Nanobody substitutions against a Chloroflexota OmpR/PhoB-type domain-containing protein

The target is an OmpR/PhoB-type domain-containing protein from unclassified Chloroflexota, possibly a single domain of it: MIRAYGIYRQGECYSSPLPPHNNNAVSSFLGGRLTINYAAHEVFLSEKKVKLTPIEYKILCQLATNQGAVVNNTDLLHRVWGPNYESDNELVKGSIHRLRHKMEDNPAIPEMILNERGVGYILRCSDSRQRPL

The starting nanobody, numbered sequentially along its chain, is: EVQLVESGGGLVQAGGSLRLSCAASGSTLGGALSRWYRQAPGKQRELVASIFSNGVTLYVDSVKGRFTISRDNAENTLYLQMNSLKPEDTAVYYCWDLDSGLGDESYWGQGTQVTVSS

Modelled complex:
Amino acid sequence: MIRAYGIYRQGECYSSPLPPHNNNAVSSFLGGRLTINYAAHEVFLSEKKVKLTPIEYKILCQLATNQGAVVNNTDLLHRVWGPNYESDNELVKGSIHRLRHKMEDNPAIPEMILNERGVGYILRCSDSRQRPL
Amino acid sequence: EVQLVESGGGLVQAGGSLRLSCAASGSTLGGALSRWYRQAPGKQRELVASIFSNGVTLYVDSVKGRFTISRDNAENTLYLQMNSLKPEDTAVYYCWDLDSGLGDESYWGQGTQVTVSS
């Protein structure tokens, strides 16, 4: 069983499992730069709490629970908007654009929410920047 | 005005222990998230430990198993117990708190020096 421990590590992602109704689950990414408290639906970017719409929060959680693996567009559509959505990549793209605006220092040059062209999106687990920076 | 005041720093030999305290005034600690940071000479400030409103704690790998963050709501004080101290732990230690009230304001302490001699 994977226990909940929000441990900061360079080069790795750590999160607790996300069982139904687990009020103690948290995830921490990029050396604490991104922190998610799933029980409270709270997202922290460094020292700031970030307000996300329900759709934005769902997208972030899907990427976060996939821990550095690509979530393809079809899966995002189904998991976030529901099974009635097919091949509506513009809906995903627009929502990712809005999410990046809230989370990236420069949305035009994203460091956290990355595009895998033609496939989907990924939340970067490790901080590739030099540690003192 | 909200103020966070750290205390408990000082000079200690390697292998020793220190307990840092962060007393809050003008507001209540721990509404959402409280943290300790540290900054060594010539380095960027880094996260050391976090404690969430639900009591879950997070630590950087370099202090895991040696440091313990805790919060006493009755005393409105955040603590950092530091055991098995190493010279690499030498830094100014800062407490930080995010008020979960309307406005979601965050506050920094002024810092307390910890010096670990070999």

All structures and binding effects described here are computed predictions, not measurements.

The first mutant carries p.Val56Thr in CDR2. The starting design has no reliable pose, so Val56 has no assignable contacts. The mutant underperforms in silico, and the start remains the incumbent. It also lacks a reliable pose, leaving no contacts to explain the difference.

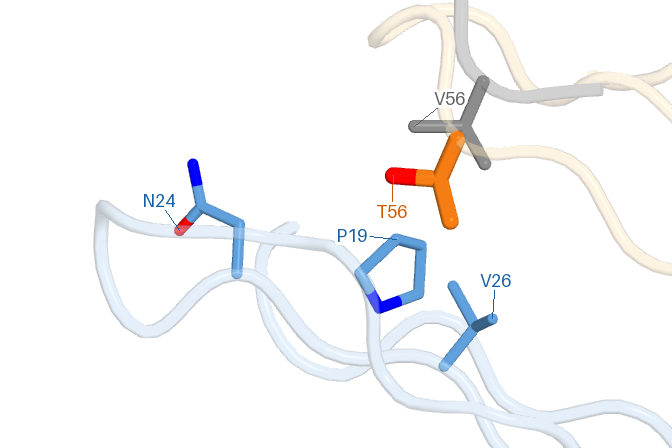
The p.Val56Thr site with target Pro19, Asn24 and Val26, showing the old side chain in gray, the new one in orange and target residues in blue. These views use one predicted model apiece and draw its polar contacts as dashes; the text follows the consensus of the predictions, so the two can differ.

In CDR3, p.Gly101Leu replaces a glycine whose contacts are likewise unknown. This substitution is predicted to strengthen binding, and the mutant becomes the incumbent. Leu101 makes no consistent contact with the target, so any benefit may be indirect, perhaps from restricting a flexible loop.

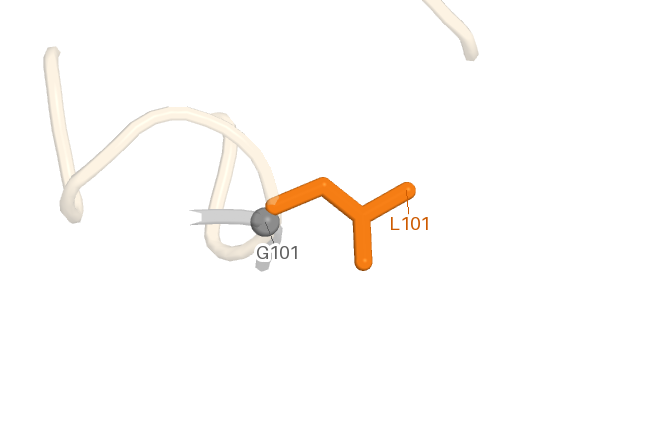
The p.Gly101Leu site, with no target residue near enough to draw.

The next mutant combines p.Val56Ile and p.Leu98Ile. Val56 lies against target Asn24 and Val26, while Leu98 in CDR3 rests on target Lys49. The pair outperforms the incumbent in silico and is carried forward. Ile56 keeps the same partners, and Ile98 adds target Phe44. Better hydrophobic packing is a plausible reason, though neither substitution is tested alone.

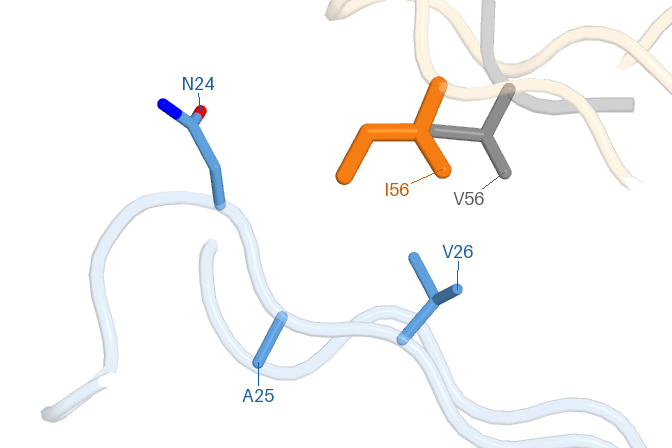
The p.Val56Ile site with target Asn24, Ala25 and Val26.

The substitutions p.Leu33Phe and p.Leu58Thr alter a CDR1 leucine touching target Phe44 and a CDR2 leucine touching target Val26. Together they are predicted to weaken binding greatly, and both are dropped. No dependable pose remains. Phenylalanine may crowd its neighbor, or the shorter, more polar threonine may cover the valine poorly.

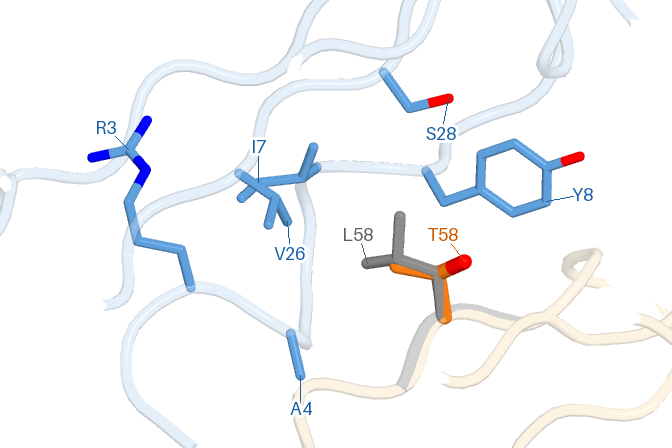
The p.Leu58Thr site, overlaid on the earlier design's pose, with target residues including Ile7, Tyr8, Val26 and Ser28.

With p.Thr57Gln, the change falls on a CDR2 residue that has no lasting target contact. Predicted binding is essentially unchanged, so Thr57 stays. Gln57 forms a backbone-to-backbone hydrogen bond with target Gly6, which does not involve the new side chain and brings no evident benefit.

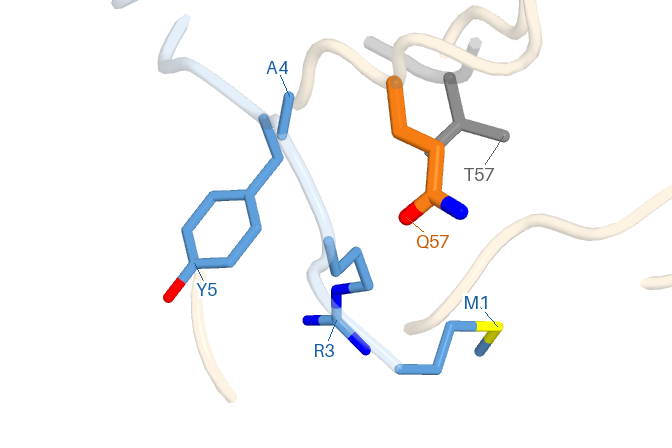
The p.Thr57Gln site with target Met1, Arg3, Ala4 and Tyr5.

In CDR1, p.Gly31Thr adds a side chain where glycine makes no regular contact. The mutant outperforms in silico and takes over as incumbent. The pose shifts, and Thr31 only grazes target Glu42. So faint a contact explains little, and a change in loop shape or docking may matter more.

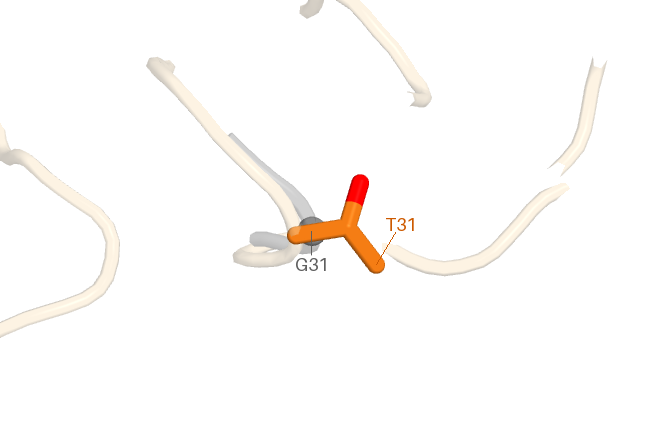
The p.Gly31Thr site, with no target residue within drawing range.

The substitution p.Ile56Met replaces a side chain now nestled against target Asn24, Ala25 and Val26. In silico, the mutant performs about as well as the incumbent, which keeps its place. Met56 has the same partners in a shifted pose, and binder Leu58 gains contact with target Ser28. This patch appears to accept a flexible hydrophobic side chain as readily as a branched one.

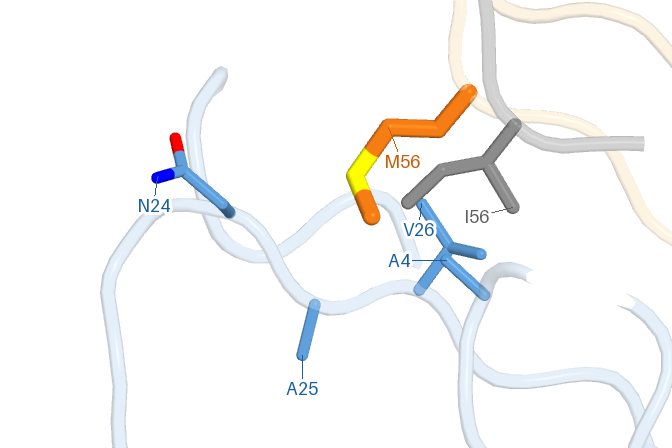
The p.Ile56Met site with target Ala4, Asn24, Ala25 and Val26.

Another mutant pairs p.Phe52Leu with p.Ile98Tyr. Phe52 in CDR2 covers target Val26, Thr35 and Asn37, and Ile98 meets target Phe44 and Lys49. The combination underperforms in silico and is set aside. Both new residues keep those partners, and binder Leu47 and Leu58 pick up target Gly32 and Ser28, respectively. However, binder Ile56 loses target Asn24, and binder Asp104 no longer leans on target Lys49. A smaller residue at 52 or a bulkier one at 98 may unsettle the neighboring packing.

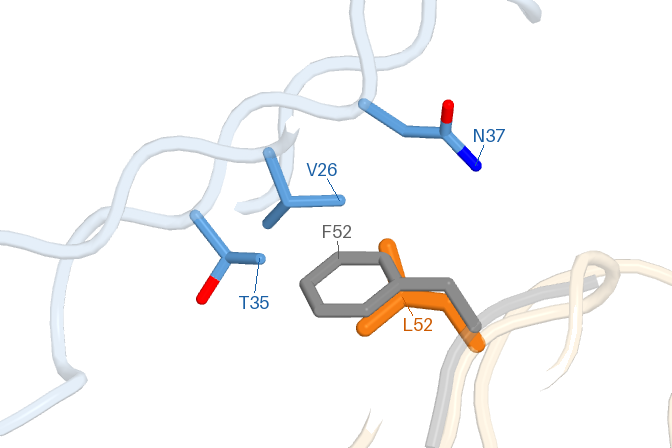
The p.Phe52Leu site with target Val26, Thr35 and Asn37.

Three CDR1 substitutions come together in p.Ala32Asn, p.Leu33Ile and p.Arg35Tyr. Ala32 and Leu33 both touch target Phe44, while Arg35 hydrogen-bonds to target Thr35 and the backbone of target Ser46. Binding is predicted to weaken sharply, and the incumbent stands. The mutant has no credible pose. Tyrosine is unlikely to reproduce arginine's hydrogen bonds, but the changes beside target Phe44 could also be responsible.

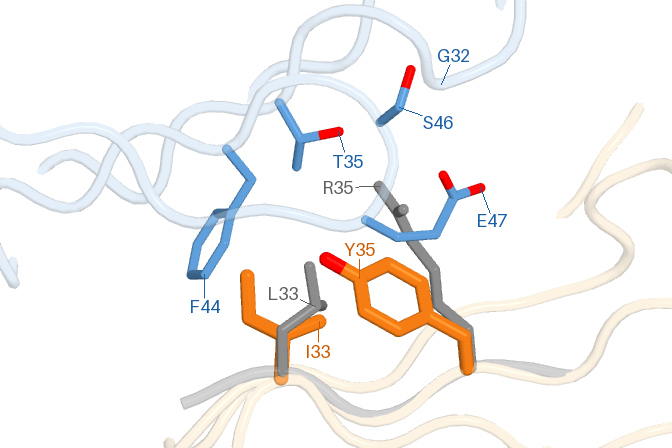
The p.Arg35Tyr and p.Leu33Ile sites, overlaid on the earlier design's pose, with target Thr35, Phe44, Ser46 and Glu47.

The pair p.Ala32Val and p.Ile56Leu changes the alanine on target Phe44 and the isoleucine on target Asn24, Ala25 and Val26. This mutant underperforms by a wide margin in silico and is discarded. Both positions keep their partners, but the pose moves. Binder Tyr37 loses its hydrogen bond to target Glu47, and binder Ile98 loses target Lys49. Even conservative changes in shape may be enough to displace contacts elsewhere.

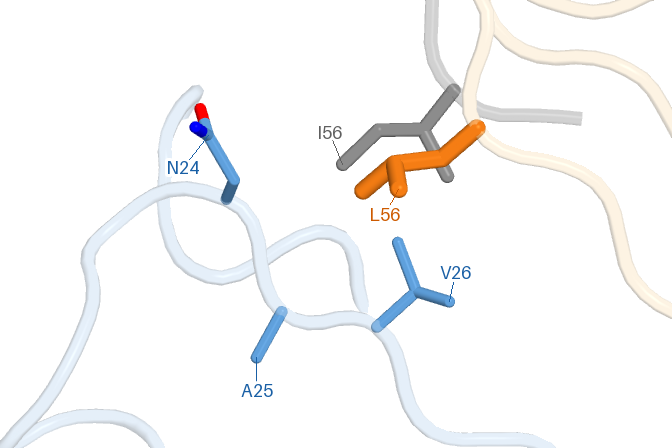
The p.Ile56Leu site with target Asn24, Ala25 and Val26.

A further mutant carries p.Ala32Ser, p.Gly55Asp and p.Ile98His. Ala32 touches target Phe44, Gly55 in CDR2 has no persistent contact, and Ile98 sits against target Phe44 and Lys49. The set is predicted to strengthen binding, and all three enter the incumbent. Ser32 hydrogen-bonds to target Glu42, Asp55 stays out of steady contact, and His98 keeps the isoleucine's partners. Binder Trp96 also gains target Phe44. A small hydroxyl donor suits a carboxylate, and the added aromatic packing may help, but credit cannot go to any single substitution.

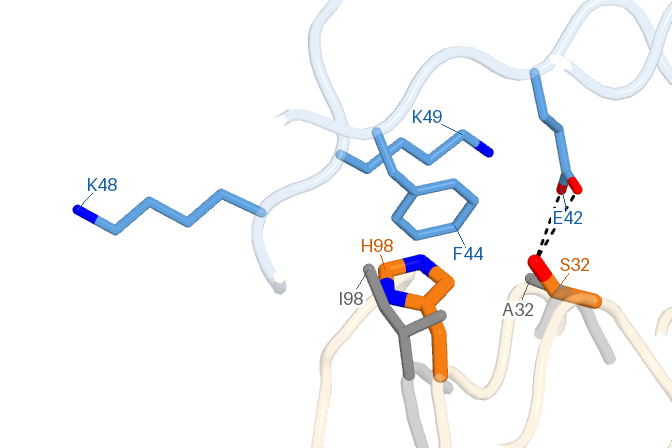
The p.Ile98His and p.Ala32Ser sites with target Glu42, Phe44, Lys48 and Lys49.

Next, p.Ser32Pro and p.Leu101Arg replace the serine bonded to target Glu42 and a leucine with no stable contact. A large weakening of binding is predicted, so neither is retained. The model finds no convincing pose. Proline cannot donate the hydrogen bond and may distort CDR1, although the new charge in CDR3 could contribute.

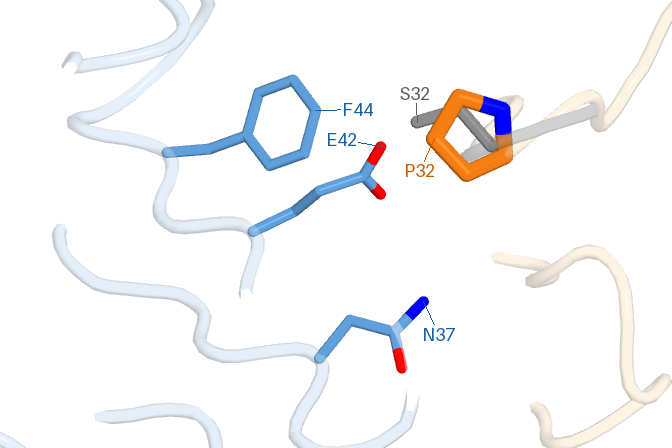
The p.Ser32Pro site with target Asn37, Glu42 and Phe44.

On its own, p.His98Glu changes the residue lying against target Phe44 and Lys49. It underperforms severely in silico, and His98 stays. No reliable pose is found. Although glutamate might be expected to pair with the lysine, the site probably needs an uncharged surface against the phenyl ring and the lysine's hydrocarbon stem.

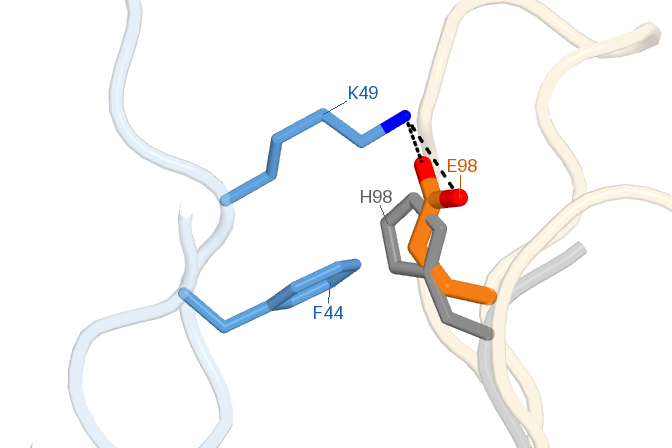
The p.His98Glu site with target Phe44 and Lys49.

In CDR3, p.His98Ile accompanies p.Ser100Asp. His98 contacts target Phe44 and Lys49, while Ser100 just brushes target Glu42 and Lys49. These substitutions are predicted to weaken binding and are not adopted. Ile98 keeps the histidine's partners, but binder Trp96 loses target Phe44, and Asp100 brings a negative charge close to target Glu42. Repulsion, lost packing or both could account for the decline.

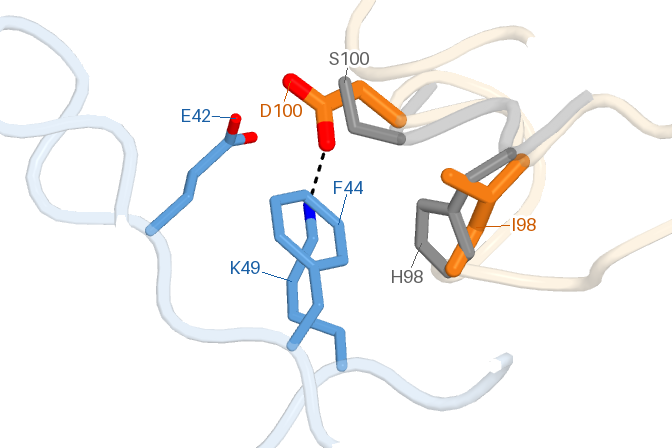
The p.His98Ile and p.Ser100Asp sites with target Glu42, Phe44 and Lys49.

The combination of p.Leu33Met and p.Phe52Tyr alters the leucine on target Phe44 and the ring spanning target Val26, Thr35 and Asn37. In silico it heavily underperforms the incumbent, which is kept. Met33 still meets target Phe44, but Tyr52 loses target Asn37, and binder Leu58 loses target Val26. The added hydroxyl may disturb the seating of CDR2, though an effect of the methionine cannot be excluded.

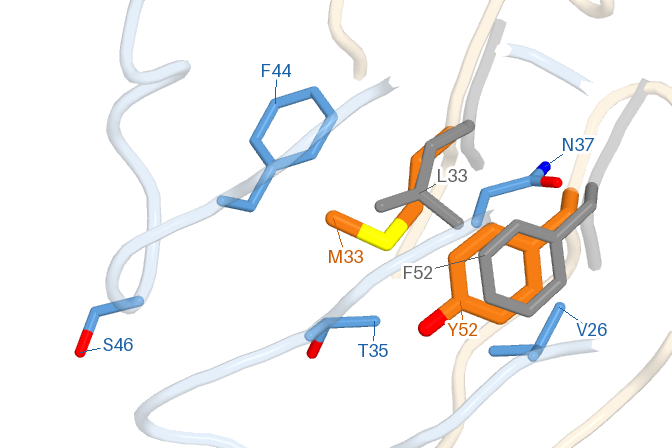
The p.Phe52Tyr and p.Leu33Met sites with target Val26, Thr35, Asn37, Phe44 and Ser46.

The best design overall carries p.Gly31Thr, p.Ala32Ser, p.Gly55Asp, p.Val56Ile, p.Leu98His and p.Gly101Leu. It far outperforms the start in silico, and its interface is modelled with moderate confidence. Its sequence is: EVQLVESGGGLVQAGGSLRLSCAASGSTLGTSLSRWYRQAPGKQRELVASIFSNDITLYVDSVKGRFTISRDNAENTLYLQMNSLKPEDTAVYYCWDHDSLLGDESYWGQGTQVTVSS

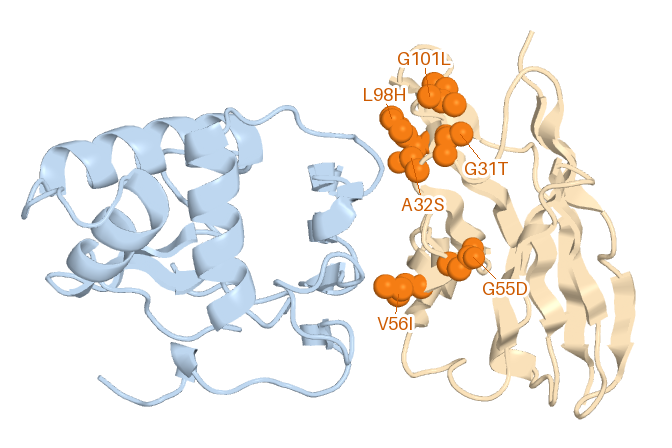
The final complex, with the target in pale blue, the binder in pale orange and side chains that differ from the start as orange spheres.

The predictions favor a binder that covers two hydrophobic spots on the target's strands. Target Val26 takes nonpolar side chains from binder Phe52, Leu58 and position 56, where isoleucine and methionine perform similarly. Target Phe44 takes binder Leu33, Trp96 and His98, with the histidine also resting on target Lys49.

Around these spots, the modelled interface relies on polar partners. Binder Ser32 donates a hydrogen bond to target Glu42, and binder Arg35 bonds to target Thr35 and the Ser46 backbone. Target Glu47 receives hydrogen bonds from binder Tyr37 and, at its backbone, from binder Ser106, and it lies against binder Trp96 and Trp108. Binder Asp104 forms a salt bridge with target Lys49. The predictions also prefer binder Thr31 and Leu101 to glycine, despite little or no direct contact.

The clearest predicted liability is glutamate at binder position 98. On evidence from combined substitutions only, the predictions also disfavor aspartate at binder position 100 near target Glu42, residues larger than serine at binder position 32, and replacement of binder Leu33, Arg35, Phe52 or Leu58.